# Binder variants against a bacterial toxin 44 domain protein

The target was a bacterial toxin 44 domain-containing protein from Weeksellaceae.

Target sequence: MNELKIQIPEGFQIGAFDKVTGVVKFEAKPKDIKERIKTFNDVLNYHGIKYEDYEYECTSMTDDEIAYKQLKLIVSALNEGWVPDWDNSNQCKYYAWFRMGSSGSGFSFGGYGYDFSGSHVGSRLCFKNRDLAEYAGKQFLTIYQRFFTL

Starting minibinder sequence: SDFFDMLNKKQSLELLRQLKRIINALIKEAEAIGDPSKATKQFIKRLKAIRKPINDVLAEGEKLEPDFLAHMLRNNIKHLTEAIIKYAASQ

Modelled complex:
Amino acid sequence: MNELKIQIPEGFQIGAFDKVTGVVKFEAKPKDIKERIKTFNDVLNYHGIKYEDYEYECTSMTDDEIAYKQLKLIVSALNEGWVPDWDNSNQCKYYAWFRMGSSGSGFSFGGYGYDFSGSHVGSRLCFKNRDLAEYAGKQFLTIYQRFFTL
Amino acid sequence: SDFFDMLNKKQSLELLRQLKRIINALIKEAEAIGDPSKATKQFIKRLKAIRKPINDVLAEGEKLEPDFLAHMLRNNIKHLTEAIIKYAASQ
């Protein structure tokens, strides 16, 4: 017998397993992706990406290219597998919206927008809902700035 | 800047209320059609999808900045116009 099926309580997940005692500790599942994703390191952990592998992929990239790579990973994590369906013309695809300025002090989070079948930002930078678009734009503002400004 | 950038918060919000009234009237007329076509059903769905963001903006009201309200006016007018043109072309 090389496996044991255990019942996981509704709303919980396995938090820890003690190999010496055999004790399984349950913990509440995170319900909101925004509780799990606060820093870019959280995004790498979400995707199971080692920092060393990520850093290697960034070799020879410019700052704006790195920022775009970061944004793609951020948006993917916050969307939790949701992808836009551009053939569904009634599906809103939300995006973060920013005030652009002539100086560094001019760039700021401005709000959100949405599209149905056209796109201001494309598939990789849109969100399934308003809440995620606003969160990403506020929480990762400096990364957006490195991508949106020279 | 364009016409929408010249509006203050109250003017922008009033225009969003007018867009909502137009959308509600269009939904009411379209839902009154007996045995509606696929195009009519899609038009109703699209109008309801446009109405939701308008309601969200109106609920926040004057807490929102004029430049964002102008952006939302452009965004919603574009989508409403495109929906009307597409539906009219299907008739």

All structures and outcomes here came from computational prediction, not from an assay.

## 1. Arg46→Glu, Asp56→Met and Phe68→Gly

The first mutant combined Arg46→Glu and Asp56→Met in binder helix 2 with Phe68→Gly in helix 3, and it ranked lower than the starting design. Arg46 had hydrogen-bonded to target Ser89 and Asn90 and lain against target Phe116, whereas the shorter glutamate only grazed the first two. Phe68 had rested against target Trp97, Gly111 and Tyr112, a surface that glycine had no side chain to cover. Met56 did make closer contact with target Arg130. The losses probably outweighed that gain, although no single replacement could be blamed.

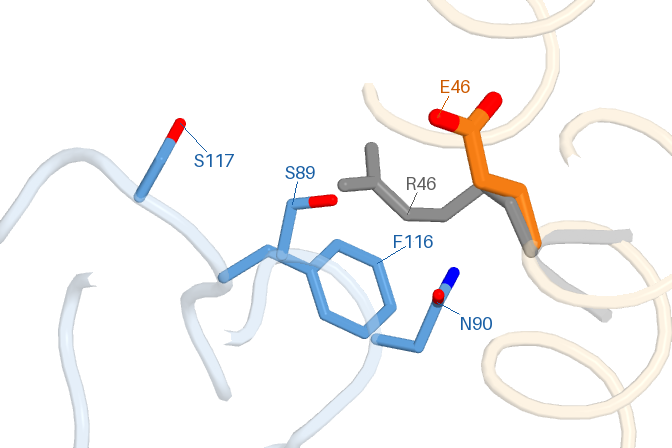
Binder Arg46→Glu, with the old side chain in gray, the new one in orange, and target Ser89, Asn90, Phe116 and Ser117 in blue. Only one of the repeated predictions is pictured each time, with dashes for its possible hydrogen bonds; the text follows the consensus of the predictions, so the two can differ.

## 2. Gln42→Leu, Phe68→Gln and Asn75→Phe

With Gln42→Leu in helix 2 and Phe68→Gln and Asn75→Phe in helix 3, the binder ranked far lower than the start. Leu42 could not keep glutamine's hydrogen bond to target Asn90. Gln68 bonded to the backbone of target Gly110 but gave up the aromatic packing, and Phe75 left target Tyr114 for target His120. Three interactions changed character at once, which plausibly explained the size of the drop.

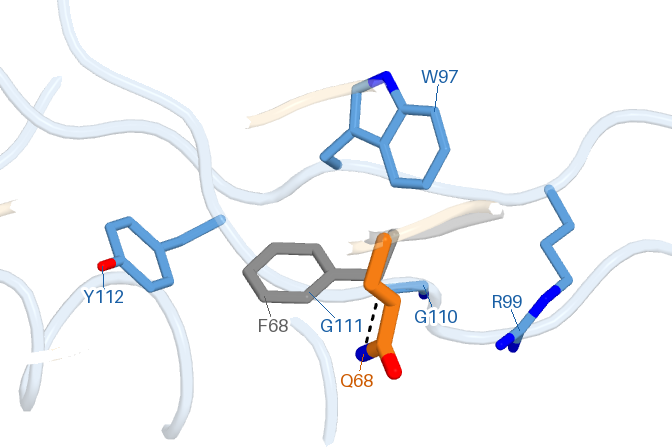
Binder Phe68→Gln with target Trp97, Arg99, Gly110, Gly111 and Tyr112.

## 3. Asp67→Phe and Phe68→Tyr

The adjacent helix 3 replacements Asp67→Phe and Phe68→Tyr gave a mutant that ranked far lower than the start. It could not be placed reliably on the target, so its contacts were unknown. Binder Asp67 had formed a salt bridge with target Arg99, which an uncharged phenylalanine could not supply, but the effect of that loss could not be separated from the change next door.

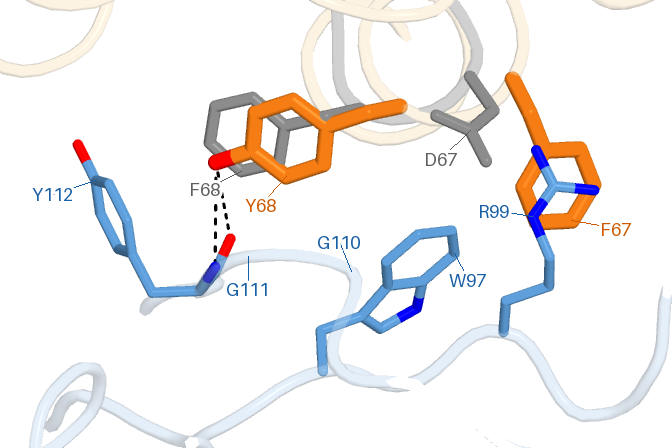
Binder Asp67→Phe and Phe68→Tyr with target Trp97, Arg99, Gly110, Gly111 and Tyr112.

## 4. Lys52→Gly

Lys52→Gly, in helix 2, ranked higher than the start and became the running best. Neither residue made lasting contact with the target. Elsewhere, binder Asp56 settled against target Arg130, binder Glu60 lost its salt bridge to that arginine, and the backbone of binder Arg46 lost a hydrogen bond to target Asn90. Glycine's flexibility may have let the helix sit differently, but the contacts offered no clear explanation for the gain.

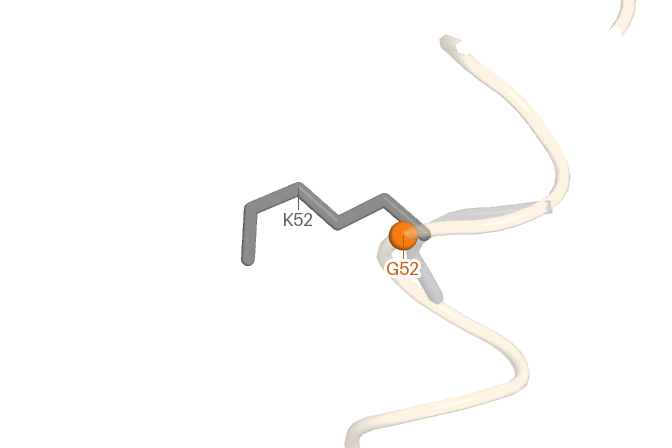
Binder Lys52→Gly, with no target residue near enough to be drawn.

## 5. Phe68→Glu and Asn76→Val

When Phe68→Glu and Asn76→Val were added in helix 3, the mutant ranked far lower than the running best. Its position on the target was too uncertain for contacts to be read. Glutamate put a charge where the binder had met the rings of target Trp97 and Tyr112, and valine lacked the amide through which Asn76 had hydrogen-bonded to target Tyr114. Either change could have been costly.

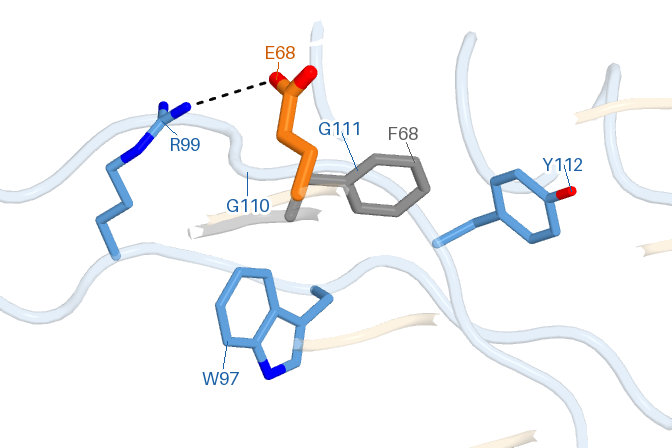
Binder Phe68→Glu with target Trp97, Arg99, Gly110, Gly111 and Tyr112.

## 6. Asn75→Gln

Asn75→Gln left the ranking about where it was and was not carried forward. Longer by one methylene, glutamine kept the hydrogen bond to the backbone of target Tyr114, added one to target Tyr95, and moved its packing from target Tyr114 to Gly113. Meanwhile, binder His71 lost its packing with target Tyr95 and a hydrogen bond to target Trp97. The gains and losses appeared to cancel.

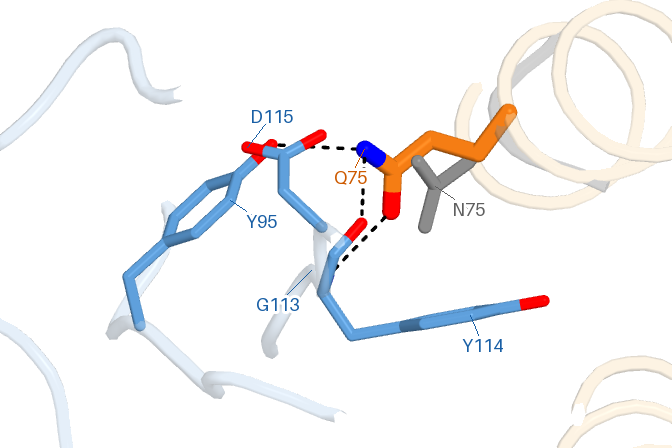
Binder Asn75→Gln with target Tyr95, Gly113, Tyr114 and Asp115.

## 7. Ala49→Val and Glu65→His

This mutant paired Ala49→Val in helix 2 with Glu65→His in a binder loop, and it ranked lower than the running best. Valine touched target Phe116, as alanine had. His65 hydrogen-bonded to and leaned on target Arg99, which glutamate had hardly reached. These contacts did not account for the decline. Valine's weaker preference for helices and the removal of a negative charge near an arginine were both possible causes.

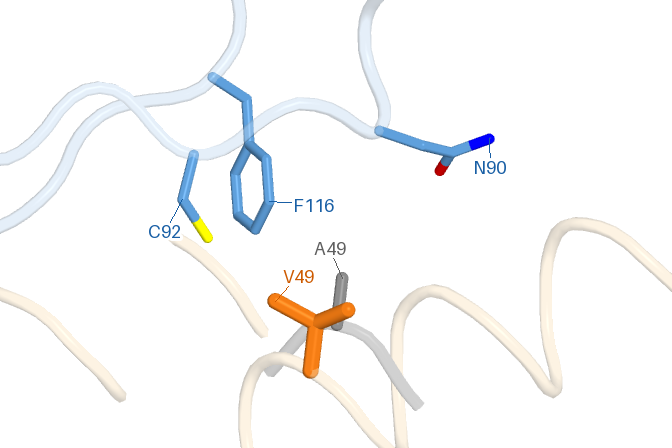
Binder Ala49→Val with target Asn90, Cys92 and Phe116.

## 8. Phe68→Tyr

On its own, Phe68→Tyr ranked lower than the running best. The ring still met target Trp97, Gly111 and Tyr112, and tyrosine added contact with target Gly110 and a hydrogen bond to the Tyr112 backbone. Other contacts formed elsewhere, although binder Met72 came away from target Tyr114. A buried hydroxyl must shed its water, and the new bond may not have repaid that cost. Extra contacts alone did not make a better design.

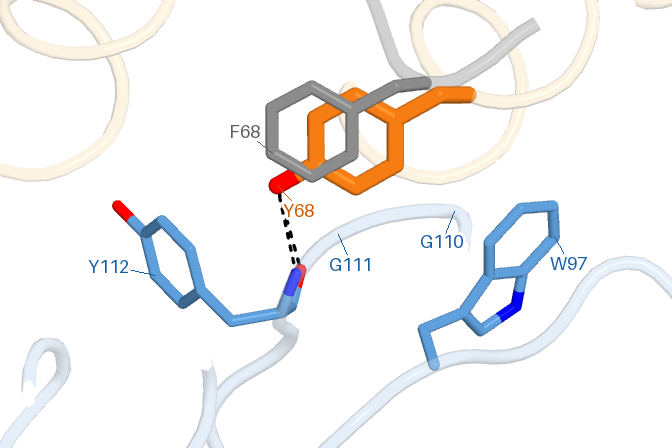
Binder Phe68→Tyr with target Trp97, Gly110, Gly111 and Tyr112.

## 9. Met72→Tyr

The helix 3 replacement Met72→Tyr ranked lower than the running best. Methionine had spanned target Tyr112 and Tyr114, while tyrosine reached only the former. The salt bridge between binder Asp56 and target Arg130 also disappeared. A slender, flexible side chain may have fitted beside the two target rings more easily than a third ring did.

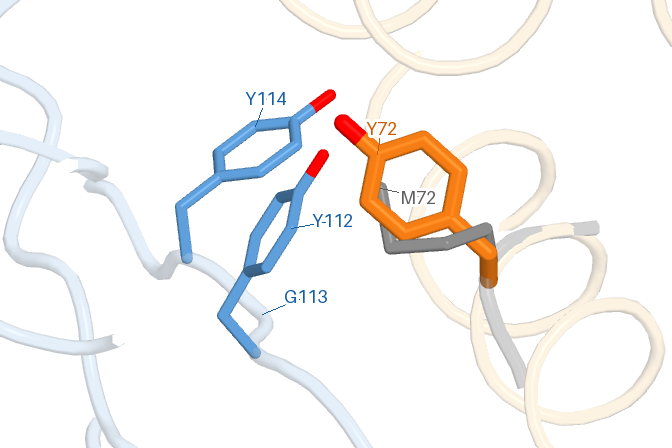
Binder Met72→Tyr with target Tyr112, Gly113 and Tyr114.

## 10. Pro53→Leu

Pro53→Leu, in helix 2, came out roughly level with the running best, so proline stayed. Proline had touched only target Tyr114, and leucine extended this to target Cys92, Tyr94 and Phe116. Among other shifts, binder Arg46 lost its hydrogen bond to target Asn90, and the salt bridge with target Arg130 passed from binder Asp56 to Glu60. The broader nonpolar contact may have been offset by these polar rearrangements.

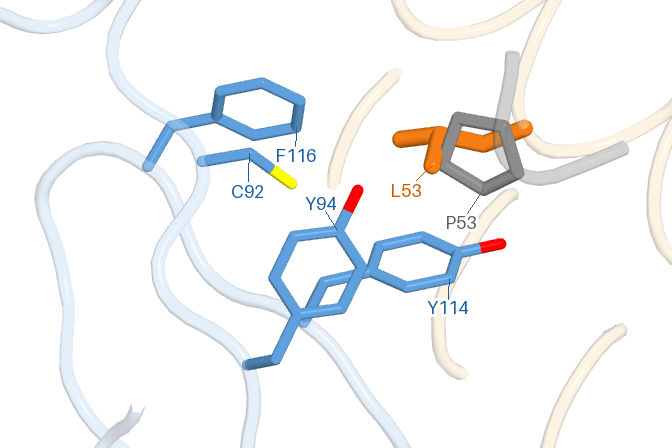
Binder Pro53→Leu with target Cys92, Tyr94, Tyr114 and Phe116.

## 11. Arg46→Trp and Asn75→Tyr

Carrying Arg46→Trp and Asn75→Tyr, the next mutant ranked far lower than the running best. No dependable arrangement of the complex emerged. Both original side chains had made hydrogen bonds, Arg46 to target Ser89 and Asn90 and Asn75 to the backbone of target Tyr114. Bulky rings might have broken those bonds or crowded the interface. As in mutant 2, an aromatic residue at binder position 75 accompanied a large drop without being tested alone.

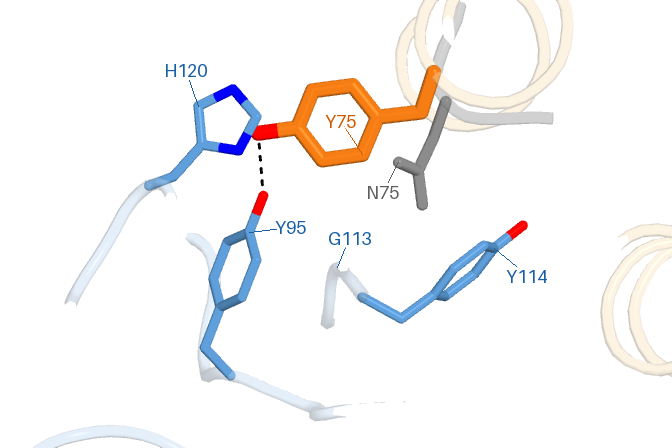
Binder Asn75→Tyr with target Tyr95, Gly113, Tyr114 and His120.

## 12. Pro53→Val and Asn76→Val

Together, Pro53→Val and Asn76→Val ranked far lower than the running best. Val53 lay against target Tyr114 much as proline had. Val76, however, only brushed that tyrosine, which Asn76 had both packed against and hydrogen-bonded to. The contacts pointed to binder position 76 as the likelier cause, in keeping with mutant 5, though neither mutant isolated it.

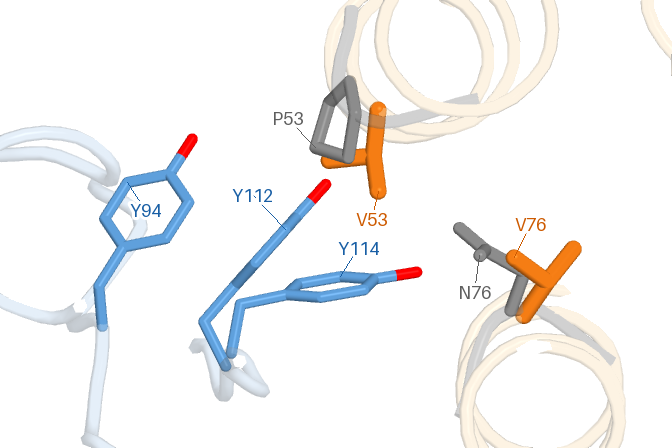
Binder Pro53→Val and Asn76→Val with target Tyr94, Tyr112 and Tyr114.

## 13. Phe43→Tyr, Lys45→Glu and Asn75→Gln

Phe43→Tyr and Lys45→Glu in helix 2, combined with Asn75→Gln, ranked higher, and all three joined Gly52 in the running best. Binder position 43 had no persistent target contact before or after. Glu45 hydrogen-bonded to and packed against target Asn90, which lysine had only skimmed, and the backbone of binder Gln42 gained a bond to the same residue. Gln75 repeated its contacts from mutant 6. Since that replacement had been neutral alone, the gain probably involved the helix 2 changes, with Glu45 the more visible but unproven candidate.

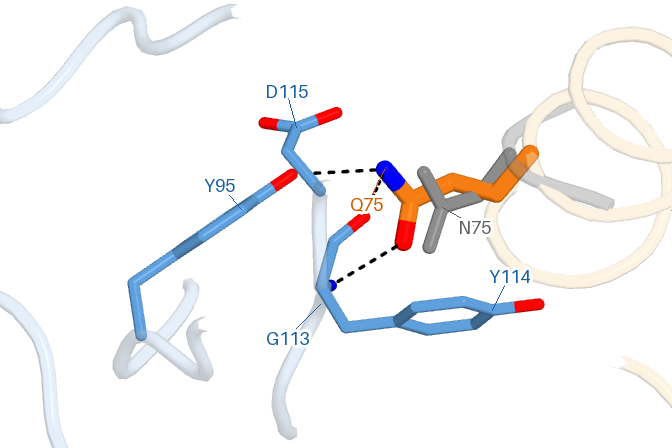
Binder Asn75→Gln with target Tyr95, Gly113, Tyr114 and Asp115.

## 14. Arg46→Gln and Pro53→Trp

A mutant with Arg46→Gln and Pro53→Trp ranked far lower than the new running best. Gln46 retained a hydrogen bond to target Ser89 but lost arginine's reach to that residue's backbone and to target Asn90 and Phe116. Trp53 spread over target Cys92, Tyr114 and Phe116, while binder Asp56 stopped packing against target Arg130. A thinner hydrogen-bond network, an oversized ring, or both could have been responsible.

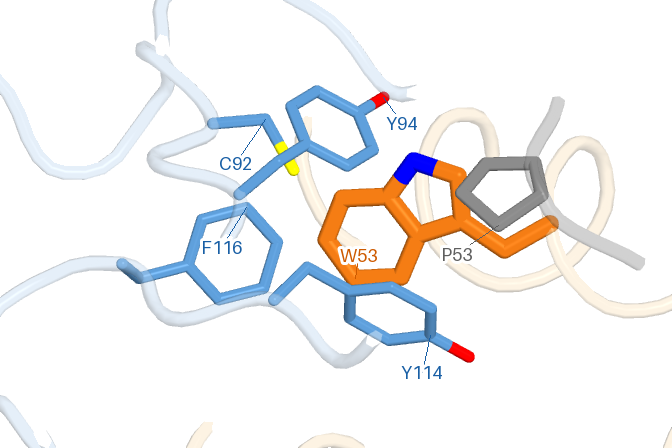
Binder Pro53→Trp with target Cys92, Tyr94, Tyr114 and Phe116.

## 15. Asp56→Thr

After the single replacement Asp56→Thr, the binder ranked lower than the running best. Threonine still touched target Arg130 but, being neutral, could not reproduce aspartate's salt bridge. With no other contact changing, this was fairly direct evidence that the predictions favored a negative charge opposite that arginine.

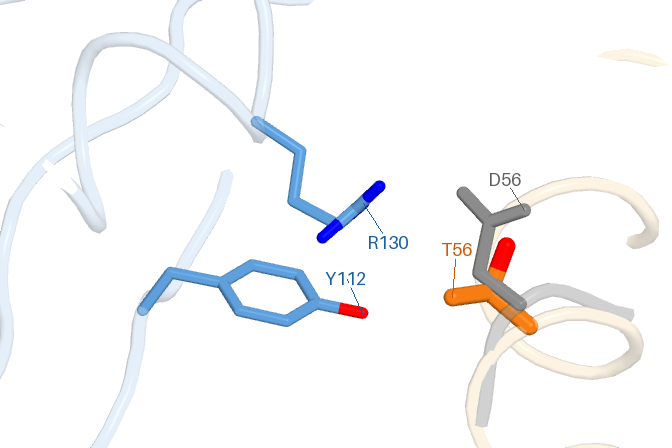
Binder Asp56→Thr with target Tyr112 and Arg130.

## 16. Glu45→Leu, Ile50→Phe and Met72→Trp

The combination of Glu45→Leu, Ile50→Phe and Met72→Trp ranked far lower than the running best. Leu45 lost the hydrogen bond to target Asn90 and scarcely met it. In helix 2, Phe50 kept isoleucine's contact with target Phe116, and in helix 3, Trp72 covered target Tyr114 as well as Tyr112. The missing polar bond and crowding by two larger side chains were plausible, inseparable explanations.

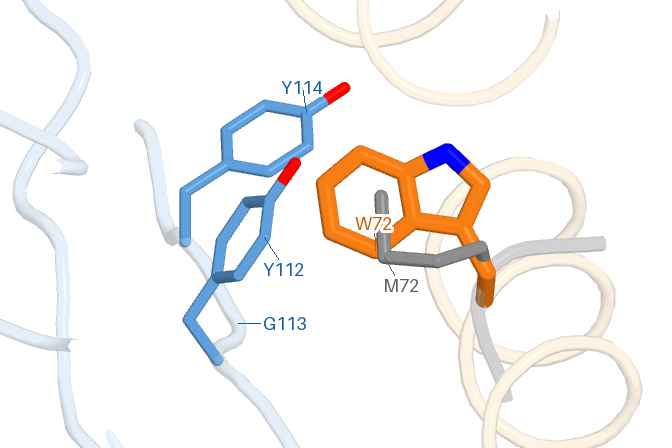
Binder Met72→Trp with target Tyr112, Gly113 and Tyr114.

## 17. Pro53→Val and Gln75→Leu

With Pro53→Val and Gln75→Leu, the mutant ranked higher and became the running best. Val53 preserved the contact with target Tyr114. Leu75 gave up glutamine's hydrogen bonds to target Tyr95 and the Tyr114 backbone, and lay against both target Gly113 and Tyr114. Leucine is cheaper to bury than an amide, and replacing proline restores a backbone NH to a helix, so either replacement might have helped. The result also strengthened the suspicion that Val76 had been the trouble in mutant 12.

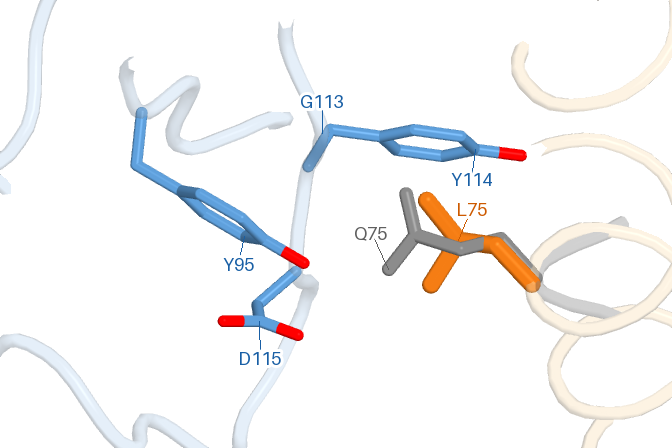
Binder Gln75→Leu with target Tyr95, Gly113, Tyr114 and Asp115.

## The overall best design

Mutant 17 was the best of the series and ranked far higher than the start, with a confidently predicted interface. Relative to the start, it carried Phe43→Tyr, Lys45→Glu, Lys52→Gly, Pro53→Val and Asn75→Leu.

Final sequence: SDFFDMLNKKQSLELLRQLKRIINALIKEAEAIGDPSKATKQYIERLKAIRGVINDVLAEGEKLEPDFLAHMLRLNIKHLTEAIIKYAASQ

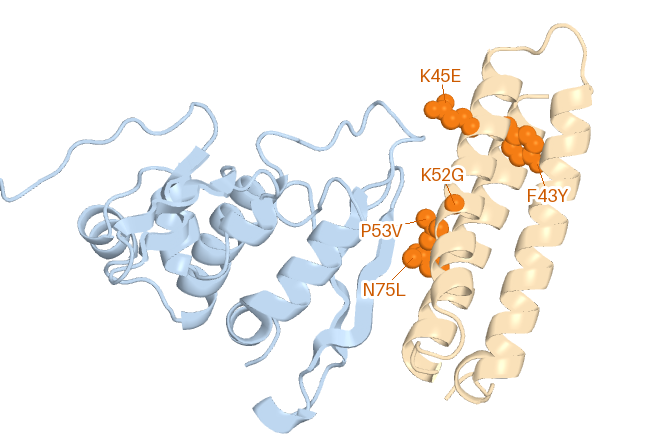
The whole final complex, with the target in pale blue, the binder in pale orange, and side chains that differ from the start as orange spheres.

## What the predictions favored against this target

The predictions favored a binder whose helix 3 covered the target's aromatic strand residues Trp97, Tyr112 and Tyr114. Binder position 68 did best as phenylalanine: every mutant that altered it ranked lower, even with tyrosine alone. Flexible methionine was preferred at 72 and hydrogen-bonding asparagine apparently at 76, while 75 accepted an amide or, alongside Val53, leucine. Binder His71 and His79 bonded to the target backbone but were never varied.

On binder helix 2, the best design presented modest nonpolar side chains, Ala49, Ile50 and Val53, to target Phe116 and Tyr114, and glycine outranked lysine at the noncontacting position 52. Around this core, the predictions favored matched polar partners: binder Gln42, Glu45 and Arg46 at the target's Ser89–Asn90 loop, binder Asp56 opposite target Arg130, and binder Asp67 opposite target Arg99. Of these polar positions, only 56 was tested alone.

The clearest things to avoid were replacing binder Phe68, putting tyrosine at 72 and removing the charge at 56. Combined replacements also argued, less directly, against giving up binder Arg46, Asp67 or Asn76, and against large rings at 50, 53 or 75.